The starting design was an antibody Fv modelled against a carrier domain-containing protein from Pseudomonadota, resting on it through CDR-H3 of the heavy chain (HC) and CDR-L1 of the light chain (LC). All structures and binding effects described here were inferred by computation, not measured.

Target sequence, possibly one domain of the protein: MDIPKELSSLLNEVLSLGGRASGFVAETPLLGSIPELDSMAVVTLITAMEERFGIVVDDDDIDGETFATFGSLAAFVQDKLGA

Starting design: VH: EVQLVESGGGLVQPGGSLRLSCAASGFTFSDYAMNWVRQAPGKGLEWVGEIKYKADSYTTHYAESVKGRFTISRDDSKNSLYLQMNSLKTEDTAVYYCARGRGEVGVPGGPSLLFDPWGQGTTVTVSS VL: DIVMTQTPLSLSVTPGQPASISCKSSQSVLLLKIFNKLNWVLQKPGQSPQRLIYEGSKLSSGVPDRFSGSGSGTDFTLKISRVEAEDVGVYYCMQNYDLYTFGQGTKLEIK

The two are predicted to dock like this:
């Protein structure tokens, strides 16, 4: 599974970005920089990630660093898959 | 310019009914939840209820103090929010404000616009 | 219901001096260990309420930077670094973690 590619696709779908996430790189800022990514969008995105990647995300697993950049979010998904 | 304008306030006797309206302009009304908040004379703000948008099946929530007596509705084609108030009590006397709520996920813009902006208010007096 | 308790309920400040208002919630309003679902609203005399701060510390558009919010979870503070005449009014905290609840309000006056 290509985690960055699948995550970009998911971000485009959940946040209605019209394809913008296809150009995201590891350093691309997310939380605080993507206007569509607010608290309720994060809740929706977590549910979508659980379904798309087959992972379980507890509230204790995440913090502000998790959603800081596209790279930090991709790394989080990778870590959950390796567990 | 984003604007909310309430109307329909007035004097009504206990046990009576009144319907308030809120006209919205300057934003895509159908993308946002909407709220009613009231303020009794000389008192603080009290949330009354909310109505969600189409994607959330227009779900409503109410404060316990008004549940069963008040009904919130909206007409997205008219950019209008409504509050039907039945079985009115003297303690329902207040200025009633509408306020924009949370936008649907994926709606472009900055961080949440919850309670930004508020209307000017309309006064409801419930008195014998 | 989440109860929001403000202190003080009334505050009289010399112009140019700082002001501080506390808001405590009966339970945590921190969503996902990230989002403090806490807002500050000002109602100036004879005006409709206006939101000053959201998510505990973020300033609404057009709000002067002499206003700041801090805190997390259950304990929140609104600060005005230098009070000006136009800051007179009633300040409410409001949680949006589980529906919506306002604090009692804090009346700020100039002495």
């Amino acid at each position: 599974m290509d985690i960055p590619k699948e995550l970009s696709s998911l971000l485009n779908e959940v946040l209605s970005l019209g394809g913008r996430a296809s150009g995201f790189v590891a350093e691309t800022p997310l939380l605080g920089s993507i206007p569509e990514l607010d608290s309720m969008a994060v809740v929706t995105l977590i549910t979508a990630m659980e379904e798309r990647f087959g992972i379980v995300v507890d509230d204790d697993d995440i913090d502000g660093e998790t959603f800081a950049t596209f790279g930090s979010l991709a790394a989080f998904v990778q870590d959950k898959l390796g567990a | 310019e984003v604007q909310l304008v309430e109307s329909g306030g007035g004097l009504v006797q206990p046990g009576g009914s009144l319907r308030l309206s809120c006209a919205a302009s300057g934003f895509t009304f159908s993308d946002y939840a909407m709220n009613w908040v009231r303020q009794a004379p000389g008192k603080g703000l009290e949330w009354v209820g909310e109505i969600k948008y189409k994607a959330d099946s227009y779900t409503t929530h109410y404060a316990e103090s008004v549940k069963g007596r008040f009904t919130i509705s909206r007409d997205d084609s008219k950019n209008s929010l409504y509050l039907q108030m039945n079985s009115l009590k003297t303690e329902d006397t207040a200025v009633y404000y509408c306020a924009r709520g949370r936008g649907e996920v994926g709606v472009p813009g900055g961080p949440s616009l919850l309670f930004d902006p508020w209307g000017q208010g309309t006064t409801v007096t419930v008195s014998s | 219901d989440i109860v929001m308790t403000q202190t003080p309920l009334s505050l009289s400040v010399t112009p140019g001096q700082p002001a501080s208002i506390s808001c405590k919630s009966s339970q945590s309003v921190l969503l996902l260990k990230i989002f403090n679902k806490l807002n500050w609203v000002l109602q100036k005399p004879g005006q409709s309420p206006q939101r000053l701060i959201y998510e505990g510390s973020k300033l609404s558009s057009g709000v002067p930077d002499r206003f700041s919010g801090s805190g997390s979870g259950t304990d929140f503070t609104l600060k005005i670094s230098r009070v000006e005449a136009e800051d007179v009014g009633v300040y409410y905290c409001m949680q949006n973690y589980d529906l919506y609840t306002f604090g009692q309000g804090t009346k700020l006056e100039i002495k």

Numbering is sequential along each chain and follows no antibody scheme. In CDR-H3, HC Arg102 formed a salt bridge with target Asp38 and lay against Met40, while HC Val105 covered target Met40 and Ala41. In CDR-L1, LC Leu32 met target Val43, Ile46 and Ile62, LC Lys33 touched target Asp60, and LC Ile34 rested on target Asp63 and Gly64. LC Phe35 sat among target Leu31, Asp38, Ser39 and Val42, and LC Lys37 hydrogen-bonded to target Ser39.

## Candidate 1: HC 113 and LC 29

The first candidate had tyrosine in place of HC Leu113 and isoleucine in place of LC Val29, neither of which had lasting contact with the target. The pair was expected to enhance affinity and was carried forward. The new residues also made no lasting contact, and LC Leu32 lost its packing against target Val43, so the contacts did not explain the gain.

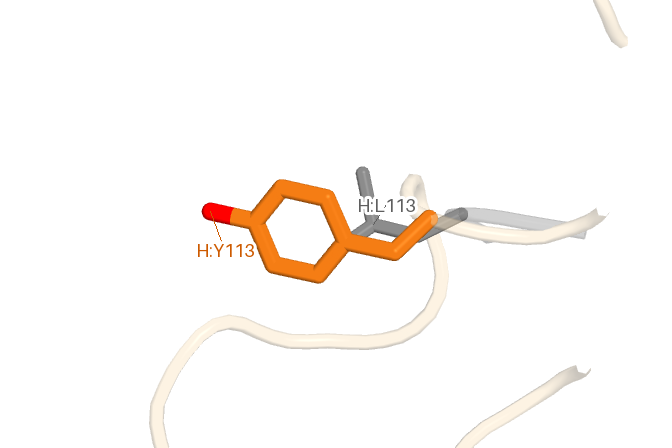
Tyrosine in place of HC Leu113, with the old side chain gray and the new one orange; target residues, blue in close-ups, are too distant to appear here. Throughout, dashed lines are the polar contacts of just the one model drawn; the text counts only contacts that most of the models share.

## Candidate 2: HC 105

Tryptophan was tried in place of HC Val105, which lay against target Met40 and Ala41. It scored far below the best design so far and was dropped. The complex could not be modelled reliably, possibly because the indole was too large for the space against the target helix.

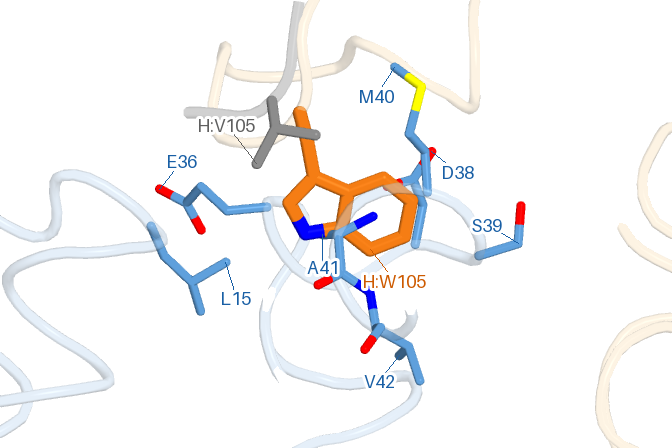
Tryptophan in place of HC Val105, overlaid on the earlier pose near target Asp38, Met40 and Ala41.

## Candidate 3: HC 102

Glutamate in place of HC Arg102 reversed the charge of the residue that paired with target Asp38 and leaned on Met40. Predicted affinity was about unchanged, and arginine stayed. The glutamate only grazed target Ser39 and Met40, but HC Pro108 now met target Glu36, and HC Gly109 formed a hydrogen bond with target Pro35, backbone to backbone. Either the salt bridge was worth little or these contacts made up for it.

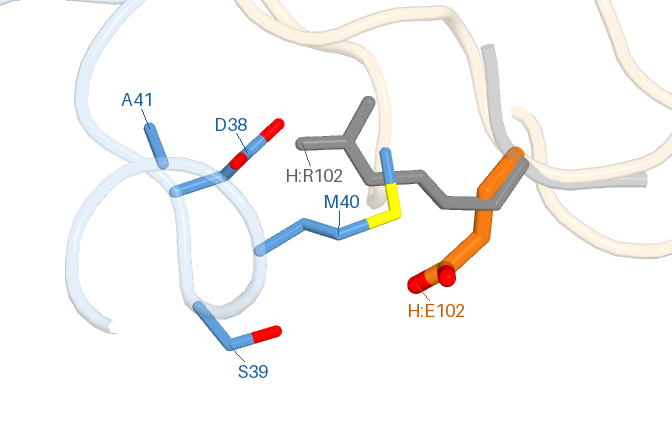
Glutamate in place of HC Arg102, with target Asp38, Ser39 and Met40.

## Candidate 4: HC 106 and LC 35

This candidate combined serine in place of HC Gly106 with glutamine in place of LC Phe35. The glycine had skimmed target Val14, Leu15 and Ser16, and the ring had nestled among target Leu31, Asp38, Ser39 and Val42. The edits were expected to reduce affinity sharply and were discarded. No dependable binding arrangement emerged; lost aromatic packing, crowding at the glycine, or both could have been responsible.

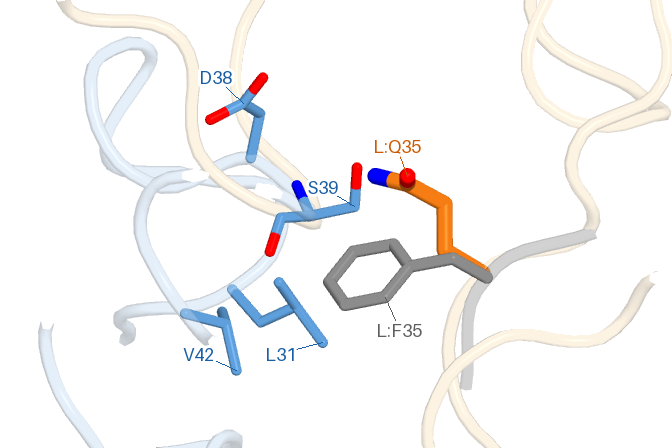
Glutamine in place of LC Phe35, overlaid on the earlier pose with target Leu31, Asp38, Ser39 and Val42.

## Candidate 5: HC 105 and LC 35

Tryptophan in place of HC Val105, the neighbor of target Met40 and Ala41, came with lysine in place of LC Phe35, whose contacts included target Leu31 and Val42. The candidate scored far below the best design so far and was not kept. Its placement on the target was uncertain. Burying a charge beside nonpolar residues is usually costly, but the tryptophan had fared very poorly alone, so the lysine could not be judged.

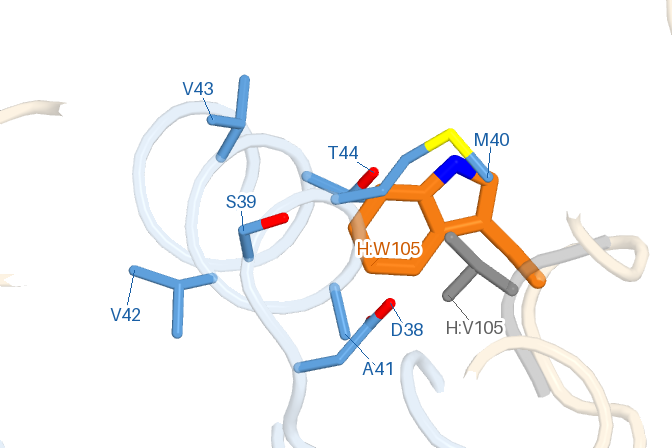
Tryptophan in place of HC Val105, superimposed on the earlier pose beside target Met40, Ala41 and Thr44.

## Candidate 6: HC 53

Phenylalanine in place of HC Tyr53 removed the hydroxyl from a CDR-H2 residue that brushed target Met40. The edit was expected neither to help nor to hurt, and tyrosine remained. The new ring had no persistent target contact, suggesting that the original touch mattered little.

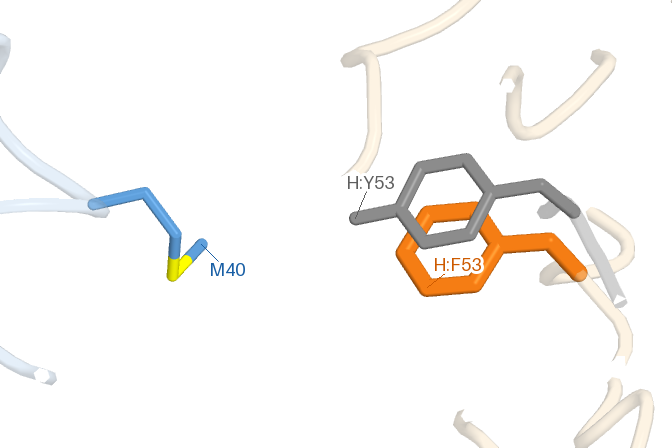
Phenylalanine in place of HC Tyr53, with target Met40.

## Candidate 7: HC 106 and HC 110

Next came tryptophan in place of HC Gly106, which lightly touched target Val14, Leu15 and Ser16, and glutamate in place of HC Gly110, which had no regular contact. Together they were expected to hurt greatly, and neither was retained. No trustworthy model of the complex resulted. Glycine permits tight turns and close approaches, and the loop may have depended on either.

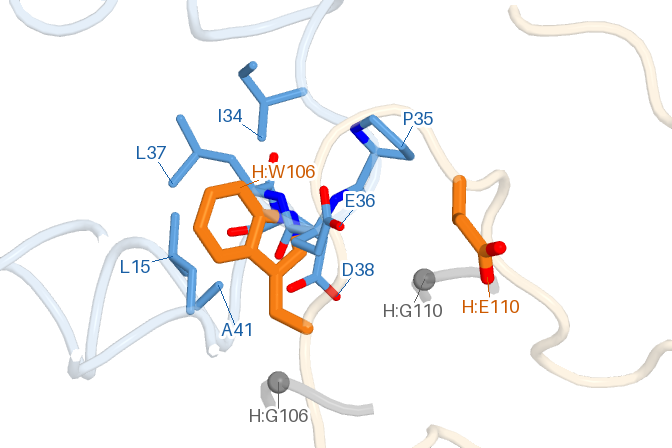
Tryptophan in place of HC Gly106 and glutamate in place of HC Gly110, overlaid on the earlier pose near target Leu15, Glu36 and Asp38.

## Candidate 8: HC 106 and HC 110

The same glycines were edited with phenylalanine in place of HC Gly106 and valine in place of HC Gly110. This pair also scored far below the best design so far and was set aside. Again the binding geometry was unresolved. Since both new residues were uncharged, bulk or lost backbone freedom seemed a likelier common cause than charge.

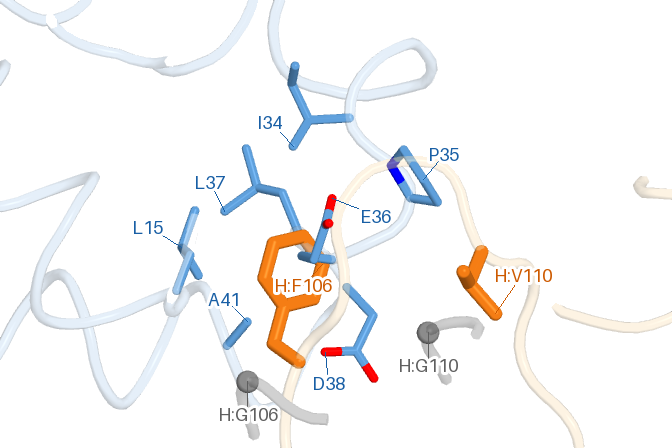
Phenylalanine in place of HC Gly106 and valine in place of HC Gly110, overlaid on the earlier pose near target Leu15, Pro35 and Asp38.

## Candidate 9: HC 102 and HC 105

Asparagine in place of HC Arg102 and alanine in place of HC Val105 shortened side chains that together covered target Asp38, Met40 and Ala41. The combination was expected to reduce affinity and was not adopted. The asparagine still lay against target Met40 without the salt bridge, while the alanine only just reached target Met40, Ala41 and Thr44. Since candidate 3 had tolerated losing the bridge, thinner packing at HC 105 was a plausible cause, though it was not isolated.

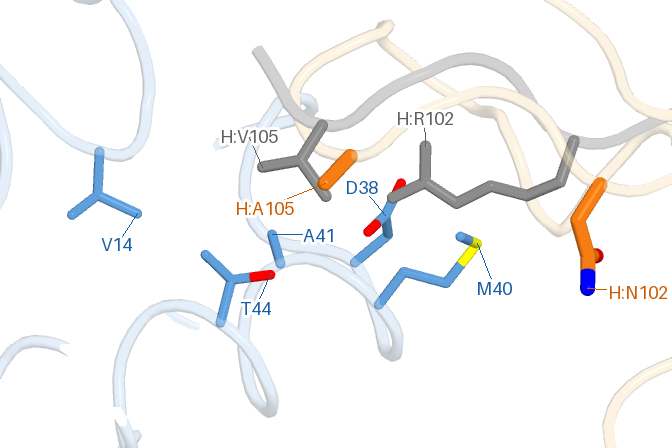
Asparagine in place of HC Arg102 and alanine in place of HC Val105, with target Asp38, Met40, Ala41 and Thr44.

## Candidate 10: HC 102 and HC 111

Tryptophan in place of HC Arg102, the partner of target Asp38 and Met40, was paired with serine in place of HC Pro111, which rested on target Asp38. The candidate scored above the best design so far, and both edits were carried forward. The tryptophan lay against target Met40, and the serine kept the contact with target Asp38 while adding a backbone hydrogen bond to it. The HC Pro108 and HC Gly109 contacts of candidate 3 also appeared. Serine has the backbone NH that proline lacks, which may have helped, but neither edit could be credited alone.

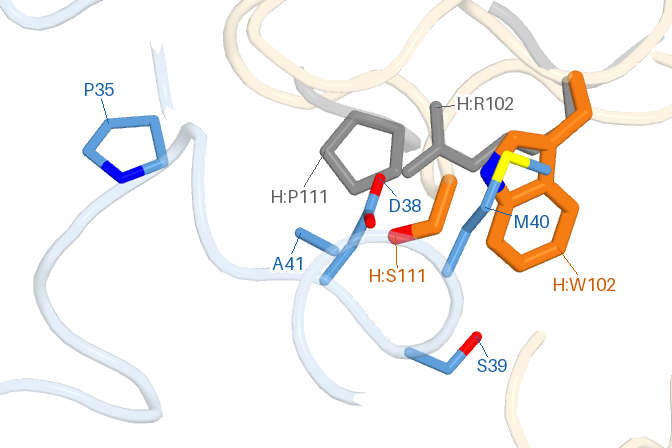
Tryptophan in place of HC Arg102 and serine in place of HC Pro111, with target Pro35, Asp38 and Met40.

## Candidate 11: HC 103 and LC 31

This candidate had aspartate in place of HC Gly103, which grazed target Met40, and glutamine in place of LC Leu31, which grazed target Ser39 and Val43. The edits were expected to reduce affinity greatly and were dropped. The Fv could not be placed with confidence. Both edits brought polar groups near nonpolar target side chains, and either might have been to blame.

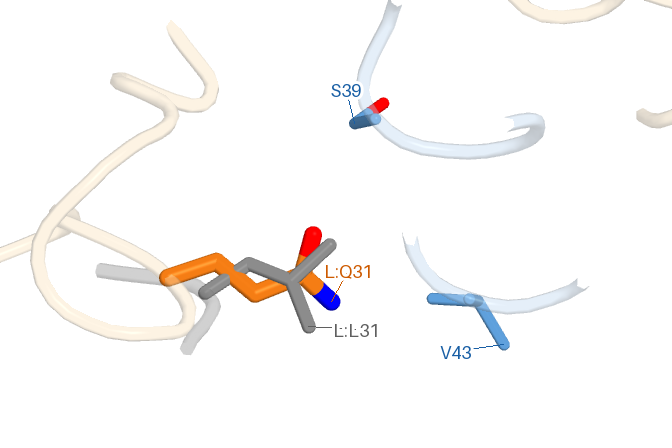
Glutamine in place of LC Leu31, with target Ser39 and Val43.

## Candidate 12: LC 31 and LC 37

Methionine in place of LC Leu31, at the fringe of target Ser39 and Val43, accompanied asparagine in place of LC Lys37, which hydrogen-bonded to target Ser39. Scoring below the best design so far, the pair went no further. The methionine settled against target Val43, but the asparagine had no lasting contact. It was probably too short to reach target Ser39, a loss that may have outweighed the added packing.

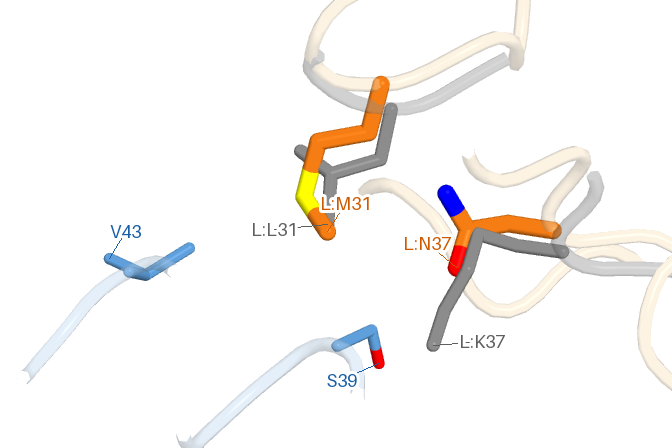
Methionine in place of LC Leu31 and asparagine in place of LC Lys37, with target Ser39 and Val43.

## Candidate 13: HC 106 and HC 110

Methionine was tried in place of HC Gly106, which by now skimmed target Leu15, Ser16 and Glu36, along with glutamate in place of HC Gly110, now just touching target Asp38. These edits were expected to hurt severely and were rejected. No reliable complex was obtained, suggesting that even flexible side chains fitted poorly here. Repulsion between the glutamate and target Asp38 may have added to the cost.

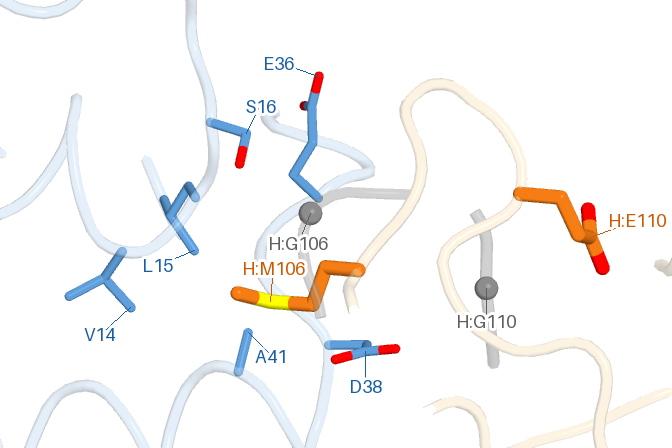
Methionine in place of HC Gly106 and glutamate in place of HC Gly110, with target Leu15, Ser16, Glu36 and Asp38.

## Candidate 14: HC 106

The sole edit was leucine in place of HC Gly106, beside target Leu15, Ser16 and Glu36. It scored far below the best design so far, so glycine stayed. The leucine brushed only target Ser16. Elsewhere, HC Gly110 gained a backbone hydrogen bond to target Asp38, LC Leu32 met target Ile62, and LC Lys33 met target Asp63. Those gains did not explain the drop, which suggested a need for glycine's small size or backbone freedom.

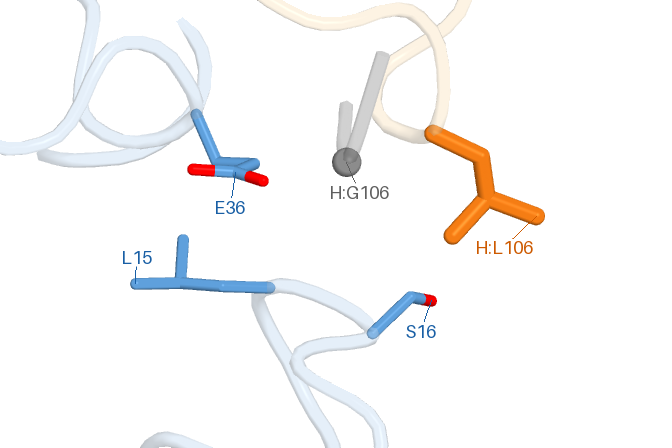
Leucine in place of HC Gly106, with target Leu15, Ser16 and Glu36.

## Candidate 15: HC 102

Histidine in place of HC Trp102 changed the ring lying against target Met40. This edit was expected to enhance affinity and was carried forward. Histidine kept the same contact, leaving the reason unclear, though its smaller, more polar ring may have better suited a site near both target Met40 and Asp38.

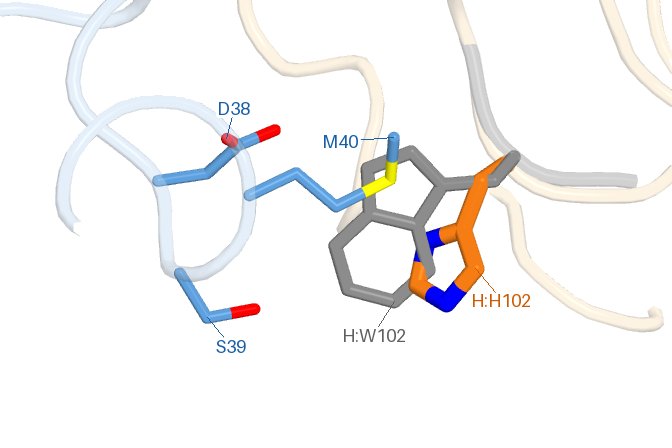
Histidine in place of HC Trp102, with target Asp38, Ser39 and Met40.

## Candidate 16: HC 111 and LC 37

Alanine in place of HC Ser111 came with glutamate in place of LC Lys37. The serine by now hydrogen-bonded to target Asp38 through both backbone and side chain, and the lysine bonded to target Ser39. The candidate scored about level with the best design so far and was not adopted. Alanine kept the packing and backbone bond, glutamate still bonded to target Ser39, and HC Gly110 gained a backbone bond to target Asp38. Unless opposing effects cancelled, neither the hydroxyl nor the positive charge seemed essential.

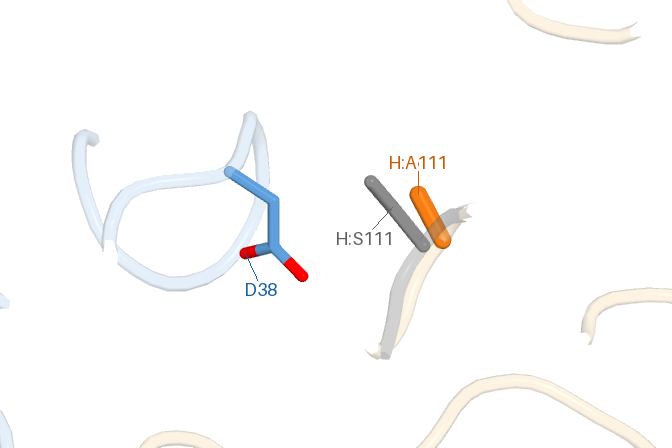
Alanine in place of HC Ser111, with target Asp38.

## Candidate 17: LC 31

Asparagine was put in place of LC Leu31, which lightly touched target Ser39 and Val43. The edit was expected to reduce affinity sharply, and leucine was retained. Asparagine still grazed target Val43, so the contacts hardly accounted for so large a loss. Leucine may have supported the shape of CDR-L1 or shielded nonpolar surface.

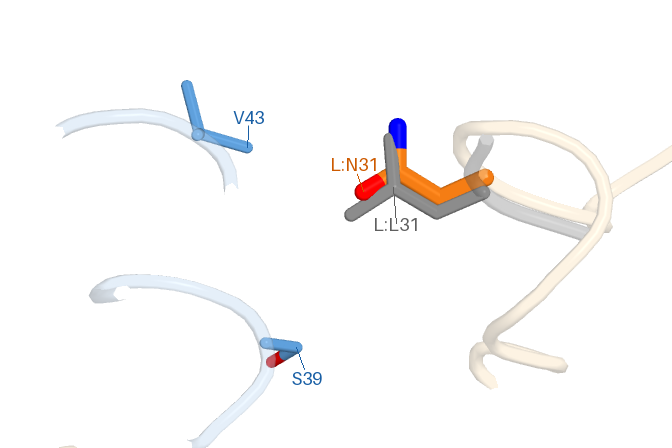
Asparagine in place of LC Leu31, with target Ser39 and Val43.

## The resulting design

Candidate 15 was the best overall: VH: EVQLVESGGGLVQPGGSLRLSCAASGFTFSDYAMNWVRQAPGKGLEWVGEIKYKADSYTTHYAESVKGRFTISRDDSKNSLYLQMNSLKTEDTAVYYCARGHGEVGVPGGSSYLFDPWGQGTTVTVSS VL: DIVMTQTPLSLSVTPGQPASISCKSSQSILLLKIFNKLNWVLQKPGQSPQRLIYEGSKLSSGVPDRFSGSGSGTDFTLKISRVEAEDVGVYYCMQNYDLYTFGQGTKLEIK

It carried histidine in place of HC Arg102, serine in place of HC Pro111, tyrosine in place of HC Leu113 and isoleucine in place of LC Val29. It scored far above the starting design, and its interface was predicted with moderate confidence.

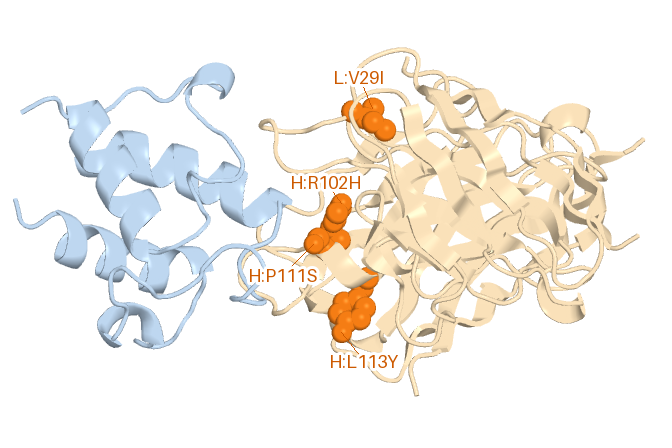
The whole final complex, with the target pale blue, the binder pale orange and the side chains that differ from the start as orange spheres.

## What the target wants from a binder

The predictions favored a close fit around target Asp38, Ser39 and Met40. Histidine did best at HC 102, against target Met40, with no salt bridge required, and the medium-sized valine suited HC 105, over target Met40 and Ala41. At HC 111, serine or alanine supplied a backbone hydrogen bond to target Asp38, while HC Pro108 and HC Gly109 extended the interface to target Glu36 and Pro35.

In CDR-L1, the favored design kept nonpolar side chains at LC Leu32, Ile34 and Phe35 and a salt bridge from LC Lys33 to target Asp60, although none of these was edited alone. LC 37 appeared to need a polar side chain long enough to reach target Ser39, with either charge.

The predictions argued most directly against tryptophan at HC 105, asparagine at LC 31 and replacing HC Gly106. Replacements of HC Gly103, HC Gly110 and LC Phe35 also fared very poorly, but only alongside other suspect edits. Light contact with the target was no assurance that a residue could be changed freely.